Fitting a minibinder to a basic patch on a LuxR-type protein

A surface rich in lysine and arginine poses a double problem. Its side chains end in positive charges that are costly to strip of water, yet their long stems are hydrocarbon. The target here, an HTH luxR-type domain-containing protein from Gammaproteobacteria, presented such residues alongside a methionine and a leucine, on a helical stretch and nearby loops.

Target sequence: MPAGNHEIKCMACGLNCPIEAEEKMERSLCGERKFSVWPDKNYFFKRAVNDLVFREITCFLPEGMVVVDFSLDNILYFLHEEWAEKLQETGLKVILLADKSMLPMANFWMLRSGLLWSVVEVNDSLSSLIKKIKRIMLGRNLRCRRTPSLTEREMKTLRLLADGHSSQDIARIMACDTRSVYRFQYSLCKKFGGLNRLRELRFRHNIPALD

Starting minibinder, 66 residues: STEERDMAEMRRIFRQLMARYWRLEARFDKTGDPDLERQMEEVDSEMIDIVFGPAEYAVRLRRRRQ

The two are predicted to dock like this:
């Protein structure tokens, strides 16, 4: 579980005001449309999205927007419900900007509990991304339905792997045999695009947590 | 005025695009036909032109009247 970096901060002007639950919204010293990039860990991603939004889109989105850096580097932020609950409380339009390897996890979250968010795959052009964001501003909820979602069992296996459990421990915790754990791990590898990506997860234990 | 005429026509077109989108969406929900999804994206592209570039869209409308 990563520590720190729990606060969502507005980037619409230079004041960097915290974005809180909708019921606790700041008085309108800043009555402006809110914008954020979260998690705030990748300077280049944040800079690119900021340039895109301020040049093309910000003046047209009255309820505000959070662009989520839904990358493999940030995977530990997305293992449990707390990040989604926090973003949902803001009342902002949420866009998961996912790389290809993270689409199965993005789809896992989108199948749960009526989230009215969009998933956009990072792909080969900024013009395509701009058009997709403009469609979202028209009120569309974009999804990447062709990519298979993680199952509940696969997600639980991933959480336990991230906590450093062995296959034997996972089997005991999930009340199944180790053959089943190997099948879940194999399915995870297939969905993430290879074994090396799961190994990267194990080496990233210092990524800040959401709690 | 010319501006009032342009705005009235753009609102009319936008309403027609909204209706067309909903009809396409209803059929897409039943069938999953990717051609319907492509047509929905084309309707969105036209609606985007109106919403995010109305002055440029108005120029297109004036050319059609000639």

Every structure and effect described here came from computational prediction, not measurement. Each variant was made from the best design so far, called the reference, and compared with it.

The first variant changed binder aspartate 44 to methionine and phenylalanine 52 to leucine, both in helix 2. Asp44 had formed salt bridges with target Arg135 and Arg140 and rested against Leu138, while Phe52 lay on target Lys134 and Met137. The pair likely disfavored complex formation severely. No reliable binding pose emerged, and either the lost charge or the lost ring could have been responsible.

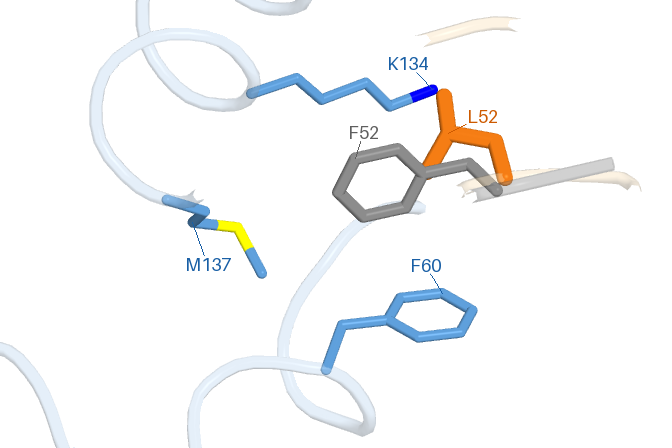
Phenylalanine 52 to leucine is overlaid on the reference pose, with the old side chain gray, the new one orange, and target Phe60, Lys134 and Met137 blue. These views use one predicted model apiece and draw its polar contacts as dashes; the text goes by what most predictions agree on, which may be fewer bonds.

Serine 45 to aspartate came with methionine 47 to alanine, also in helix 2. Ser45 had grazed target Lys131, and Met47 had grazed Leu138 and Arg140. This variant was predicted to bind better and became the reference. Asp45 formed a salt bridge with Lys131, and Ala47 still brushed Leu138. Binder Met18 and Val51 settled against target Arg140 and Leu138, respectively. The added charge, a closer fit around alanine, or both may have helped.

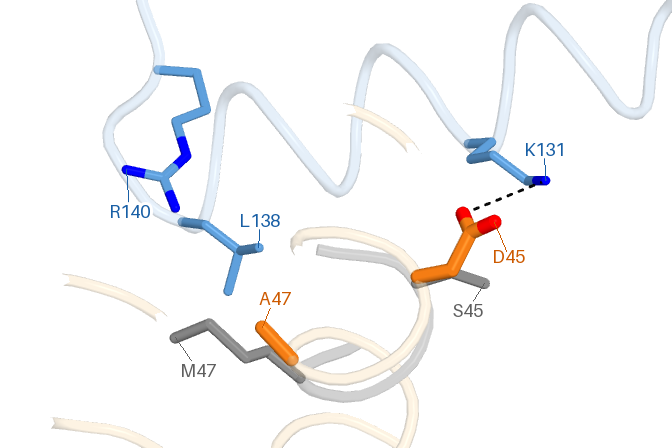
Serine 45 to aspartate and methionine 47 to alanine appear with target Lys131, Leu138 and Arg140.

Phenylalanine 14 to glutamate, in helix 1, was paired with glutamate 41 to tyrosine, in helix 2. The old residues had lightly touched target Leu138 and Arg135, respectively. In the model, this looked like a far worse binder than the reference and could not be placed with confidence. A charge beside leucine and the loss of an acid near arginine were both plausible costs.

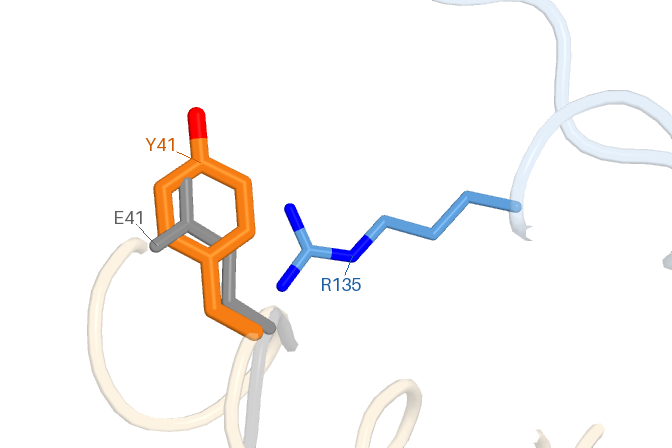
Glutamate 41 to tyrosine appears beside target Arg135.

Arginine 11 to alanine, in helix 1, and glycine 53 to threonine, in a loop, altered residues with no steady target contact. The net prediction was improved binding, and both were carried forward. Neither new residue engaged the target, although binder Phe52 gained contact with target Cys59, so any benefit was probably indirect.

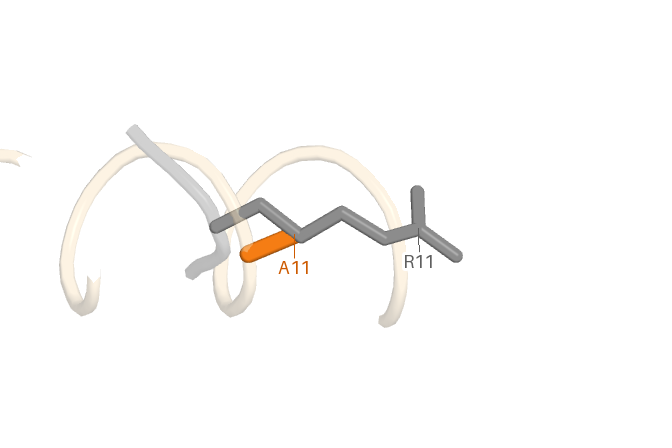
Arginine 11 to alanine is shown with no target residue close enough to draw.

Alanine 19 to arginine accompanied isoleucine 48 to methionine. Ala19, in helix 1, had no lasting partner on the target, whereas Ile48, in helix 2, lay against target Lys134. In the modelled complex, the variant bound far less favorably than the reference. Its pose was uncertain, perhaps because flexible methionine replaced a branched side chain, or because arginine added positive charge against a basic target.

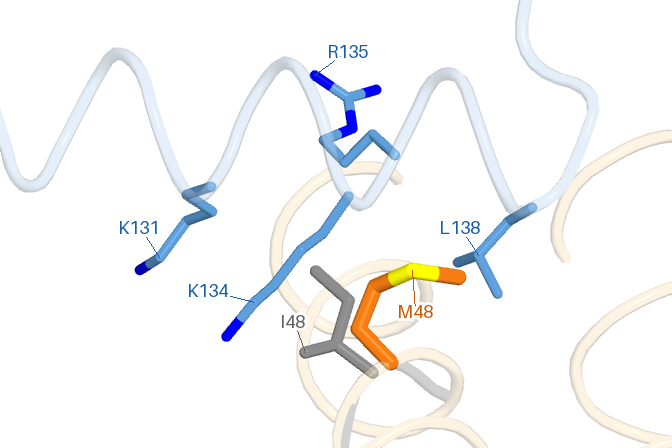
Isoleucine 48 to methionine is overlaid on the reference pose near target Lys131, Lys134, Arg135 and Leu138.

Phenylalanine 14 to tyrosine and isoleucine 48 to glutamate replaced side chains then resting on target Leu138 and Lys134, respectively. Set against the reference, predicted binding was far inferior, with no dependable pose. Glutamate might seem to suit lysine, but both mutations put polar groups into what were probably nonpolar contacts.

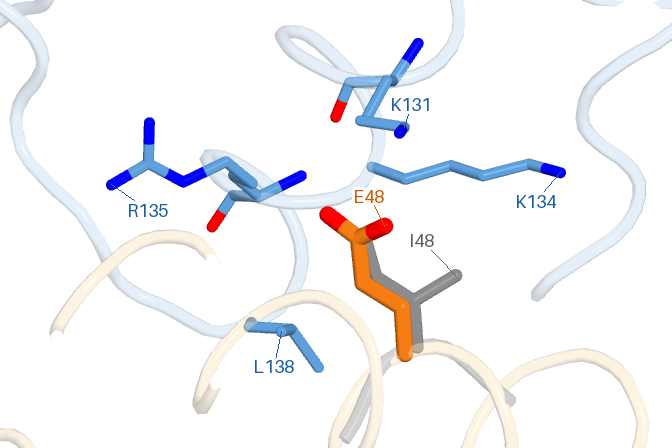
Isoleucine 48 to glutamate is overlaid on the reference pose near target Lys131, Lys134, Arg135 and Leu138.

Glutamate 41 to methionine was tested alone, at a position that had only skimmed target Arg135. It likely disfavored complex formation. Met41 lay against Arg135, and binder Asp45 gained a salt bridge to that arginine, but these contacts apparently did not repay the loss of a negative charge near the basic patch.

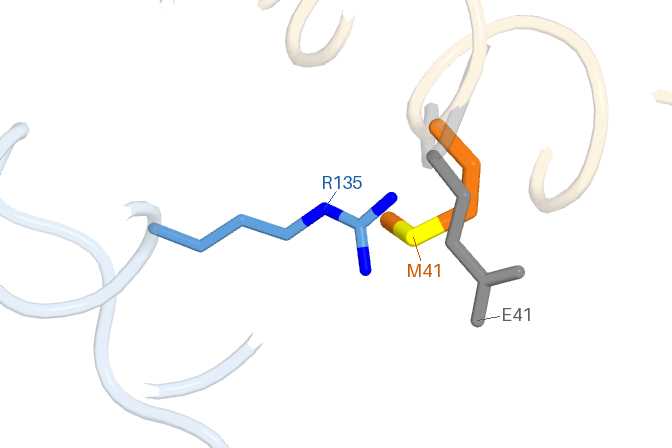
Glutamate 41 to methionine appears beside target Arg135.

Alanine 47 to leucine was combined with isoleucine 48 to lysine. Ala47 had brushed target Leu138, and Ile48 had leaned on Lys134. The variant was predicted to bind far worse, and no credible pose was found. The new lysine may have been repelled by the target's lysines, while leucine may have crowded position 47.

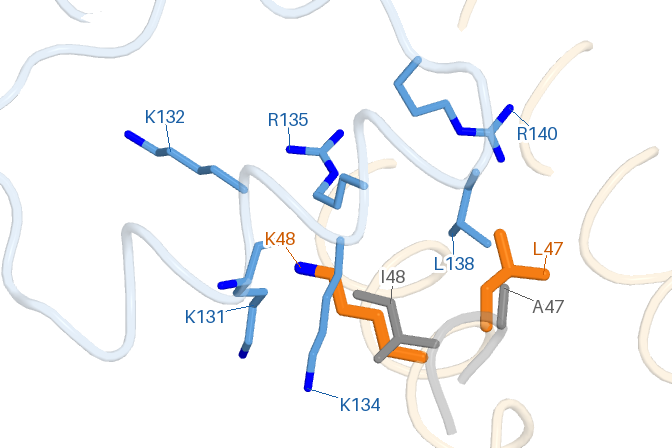
Alanine 47 to leucine and isoleucine 48 to lysine are overlaid on the reference pose near target residues including Lys131, Lys134, Arg135 and Leu138.

Glutamate 41 to aspartate and aspartate 45 to glutamate exchanged the lengths of two acids. Glu41 had grazed target Arg135, and Asp45 had paired with Lys131. The modelled variant looked like a much worse binder than the reference. Yet Asp41 formed a salt bridge with Arg135 and Glu45 kept the one with Lys131, so the contacts did not explain the loss.

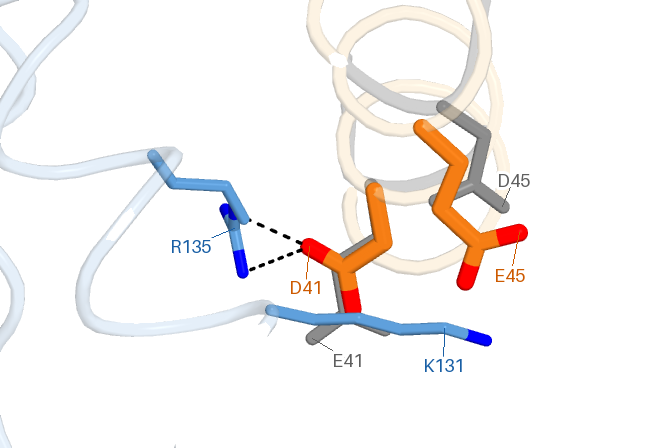
Glutamate 41 to aspartate and aspartate 45 to glutamate appear with target Lys131 and Arg135.

Isoleucine 13 to leucine, in helix 1, came with threonine 53 to glycine. Neither old residue had steadily touched the target. Predicted binding was essentially unaffected, and the reference stood. The new residues made no steady contact either, and the tolerated return to glycine hinted that Thr53 had contributed little.

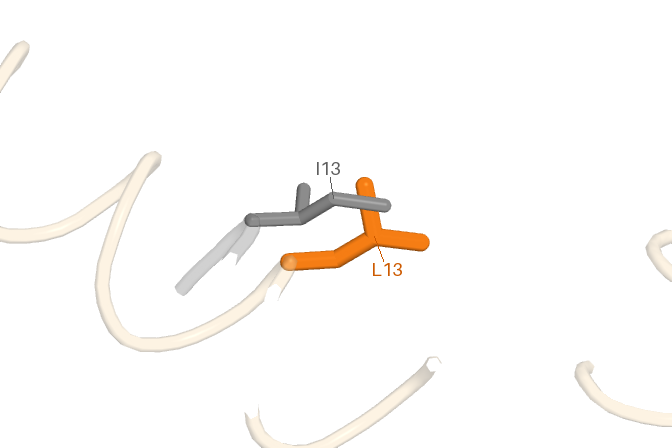
Isoleucine 13 to leucine is shown with no target residue close enough to draw.

Aspartate 29 to glutamate, in helix 1, was joined by isoleucine 48 to tryptophan. Asp29 had formed a salt bridge with target Arg145, and Ile48 had rested on Lys134. The computed complex was far less favorable than that of the reference, and its geometry was unreliable. The bulky indole seemed the likelier cause, though it was not tested alone.

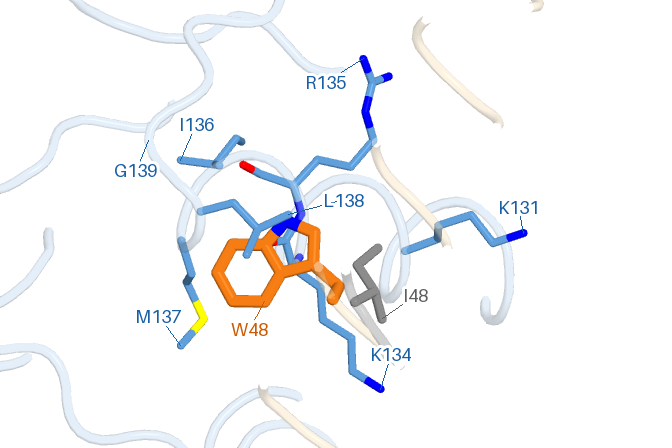
Isoleucine 48 to tryptophan is overlaid on the reference pose near target residues including Lys134, Arg135, Met137 and Leu138.

Aspartate 29 to arginine reversed the charge facing target Arg145, while proline 34 to aspartate changed a helix 2 residue without steady target contact. Predicted binding was about level with the reference, which was retained. Arg29 lost the salt bridge, but Asp34 formed one with target Arg146, so one ion pair may have offset the other.

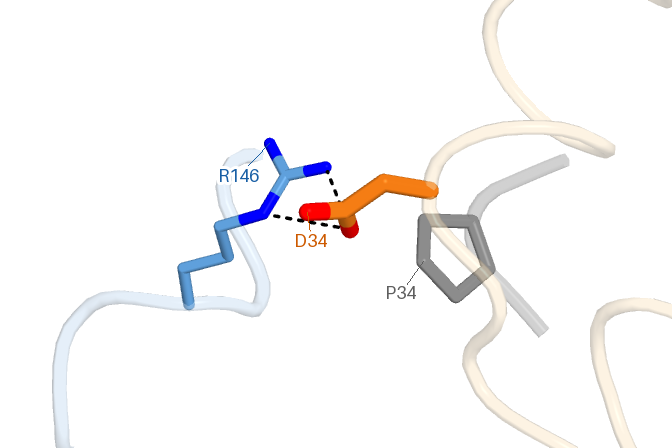
Proline 34 to aspartate appears beside target Arg146.

Valine 51 to leucine and phenylalanine 52 to leucine altered neighbors in helix 2. Val51 had lain against target Leu138, and Phe52 against Cys59, Lys134 and Met137. The prediction was much poorer binding, without a trustworthy pose. Both variants carrying Leu52 had now fared badly, suggesting that the aromatic ring mattered, although each carried another mutation.

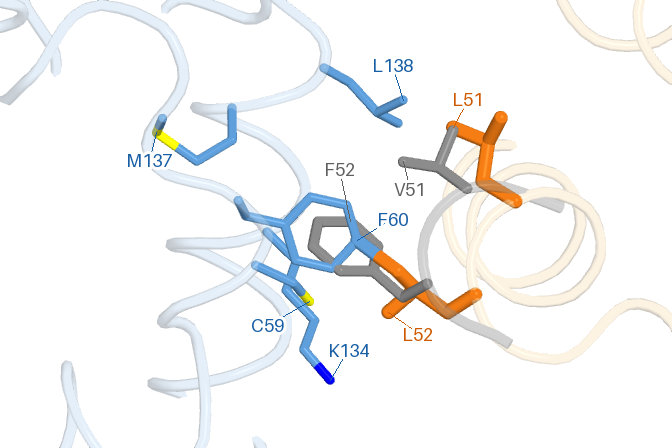
Valine 51 to leucine and phenylalanine 52 to leucine appear with target Cys59, Phe60, Lys134, Met137 and Leu138.

Methionine 18 to aspartate changed a single helix 1 residue that had rested on target Arg140. The mutation likely favored complex formation, and the variant became the reference. Asp18 formed a salt bridge with Arg140, suggesting that this position was better used to meet the arginine's charge than to lie against it.

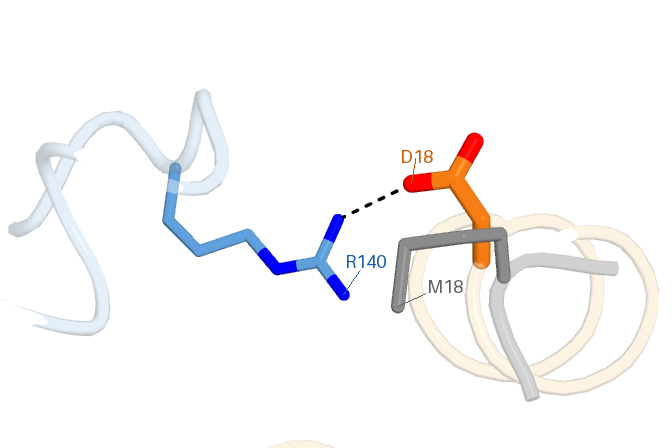
Methionine 18 to aspartate appears beside target Arg140.

Isoleucine 48 to tyrosine and phenylalanine 52 to valine moved the aromatic ring one helical turn. Both old residues had touched target Lys134, and Phe52 also Met137. This variant was predicted to bind far worse. Tyr48 met Lys134 and Leu138, but Val52 reached only target Cys59. Binder Asp44 gained contact with Leu138, while binder Phe28 lost target Arg145. Uncovering Met137 and shifting the fit may have outweighed the gains.

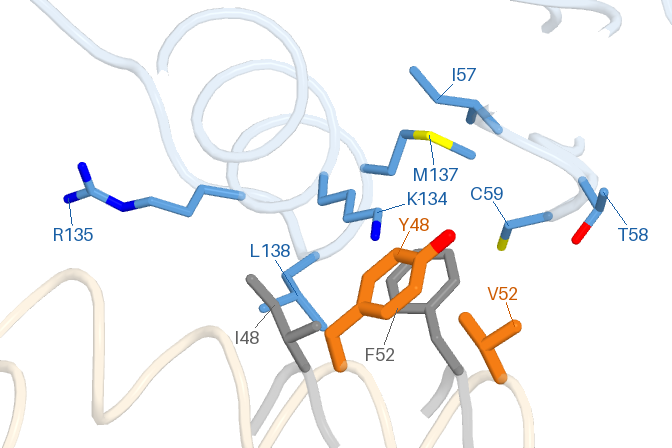
Isoleucine 48 to tyrosine and phenylalanine 52 to valine appear with target residues including Cys59, Lys134, Met137 and Leu138.

Aspartate 45 to glycine was paired with phenylalanine 52 to tryptophan. Asp45 had bridged to target Lys131, and Phe52 had covered Lys134 and Met137. In the modelled complex, the variant bound more favorably than the reference and replaced it. Trp52 kept both contacts and added target Leu138, which binder Val51 released, while Gly45 made no steady contact. The broader ring plausibly outweighed the lost salt bridge, but the two mutations were not separated.

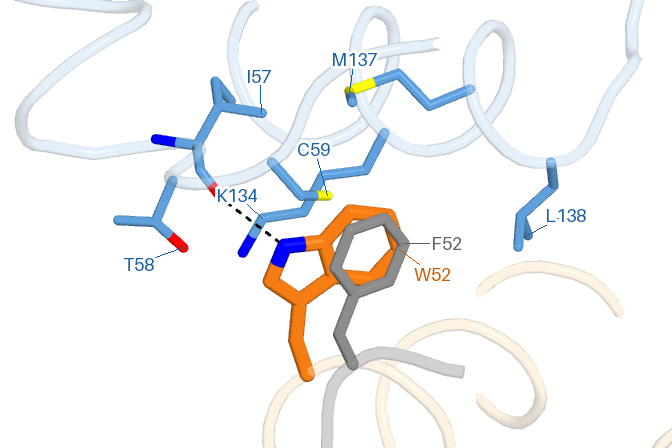
Phenylalanine 52 to tryptophan appears with target residues including Cys59, Lys134, Met137 and Leu138.

That variant was the best overall, with predicted binding far better than the starting design's. It differed from the start by Ala11, Asp18, Gly45, Ala47, Trp52 and Thr53.

Final sequence: STEERDMAEMARIFRQLDARYWRLEARFDKTGDPDLERQMEEVDGEAIDIVWTPAEYAVRLRRRRQ

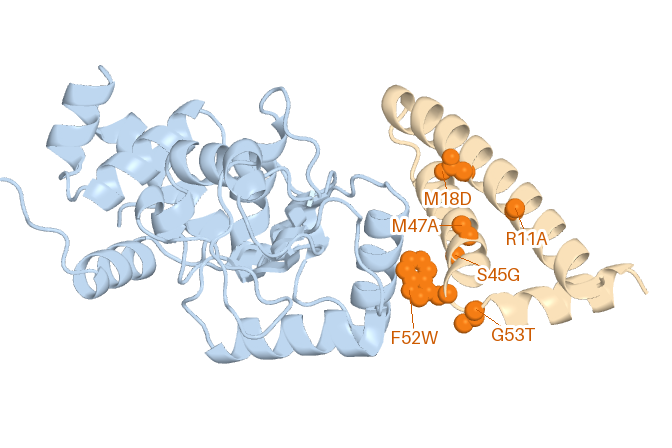
The final complex is shown with the target pale blue, the binder pale orange and the side chains that differ from the start as orange spheres.

The predictions favored a binder that met the target's arginines with acids: Asp44 for Arg135 and Arg140, Asp18 for Arg140, and Glu25 and Asp29 for Arg145. Of these, only Asp18 was tested alone. They also favored nonpolar cover, with binder Ile48 on target Lys134 and a large aromatic at binder position 52 across Lys134, Met137 and Leu138. Binder Phe14, Tyr21 and Phe28 completed the interface against target Leu138, Arg140 and Arg145, respectively.

The predictions disfavored every variant that replaced binder Ile48, Phe14 or Glu41, or shrank position 52 to an aliphatic residue, although most of that evidence came from paired mutations. The salt bridges from binder positions 29 and 45 could be given up alongside other changes, and an extra bridge did not guarantee a gain. The modelled site appeared to reward well-placed acids around a closely fitted nonpolar patch.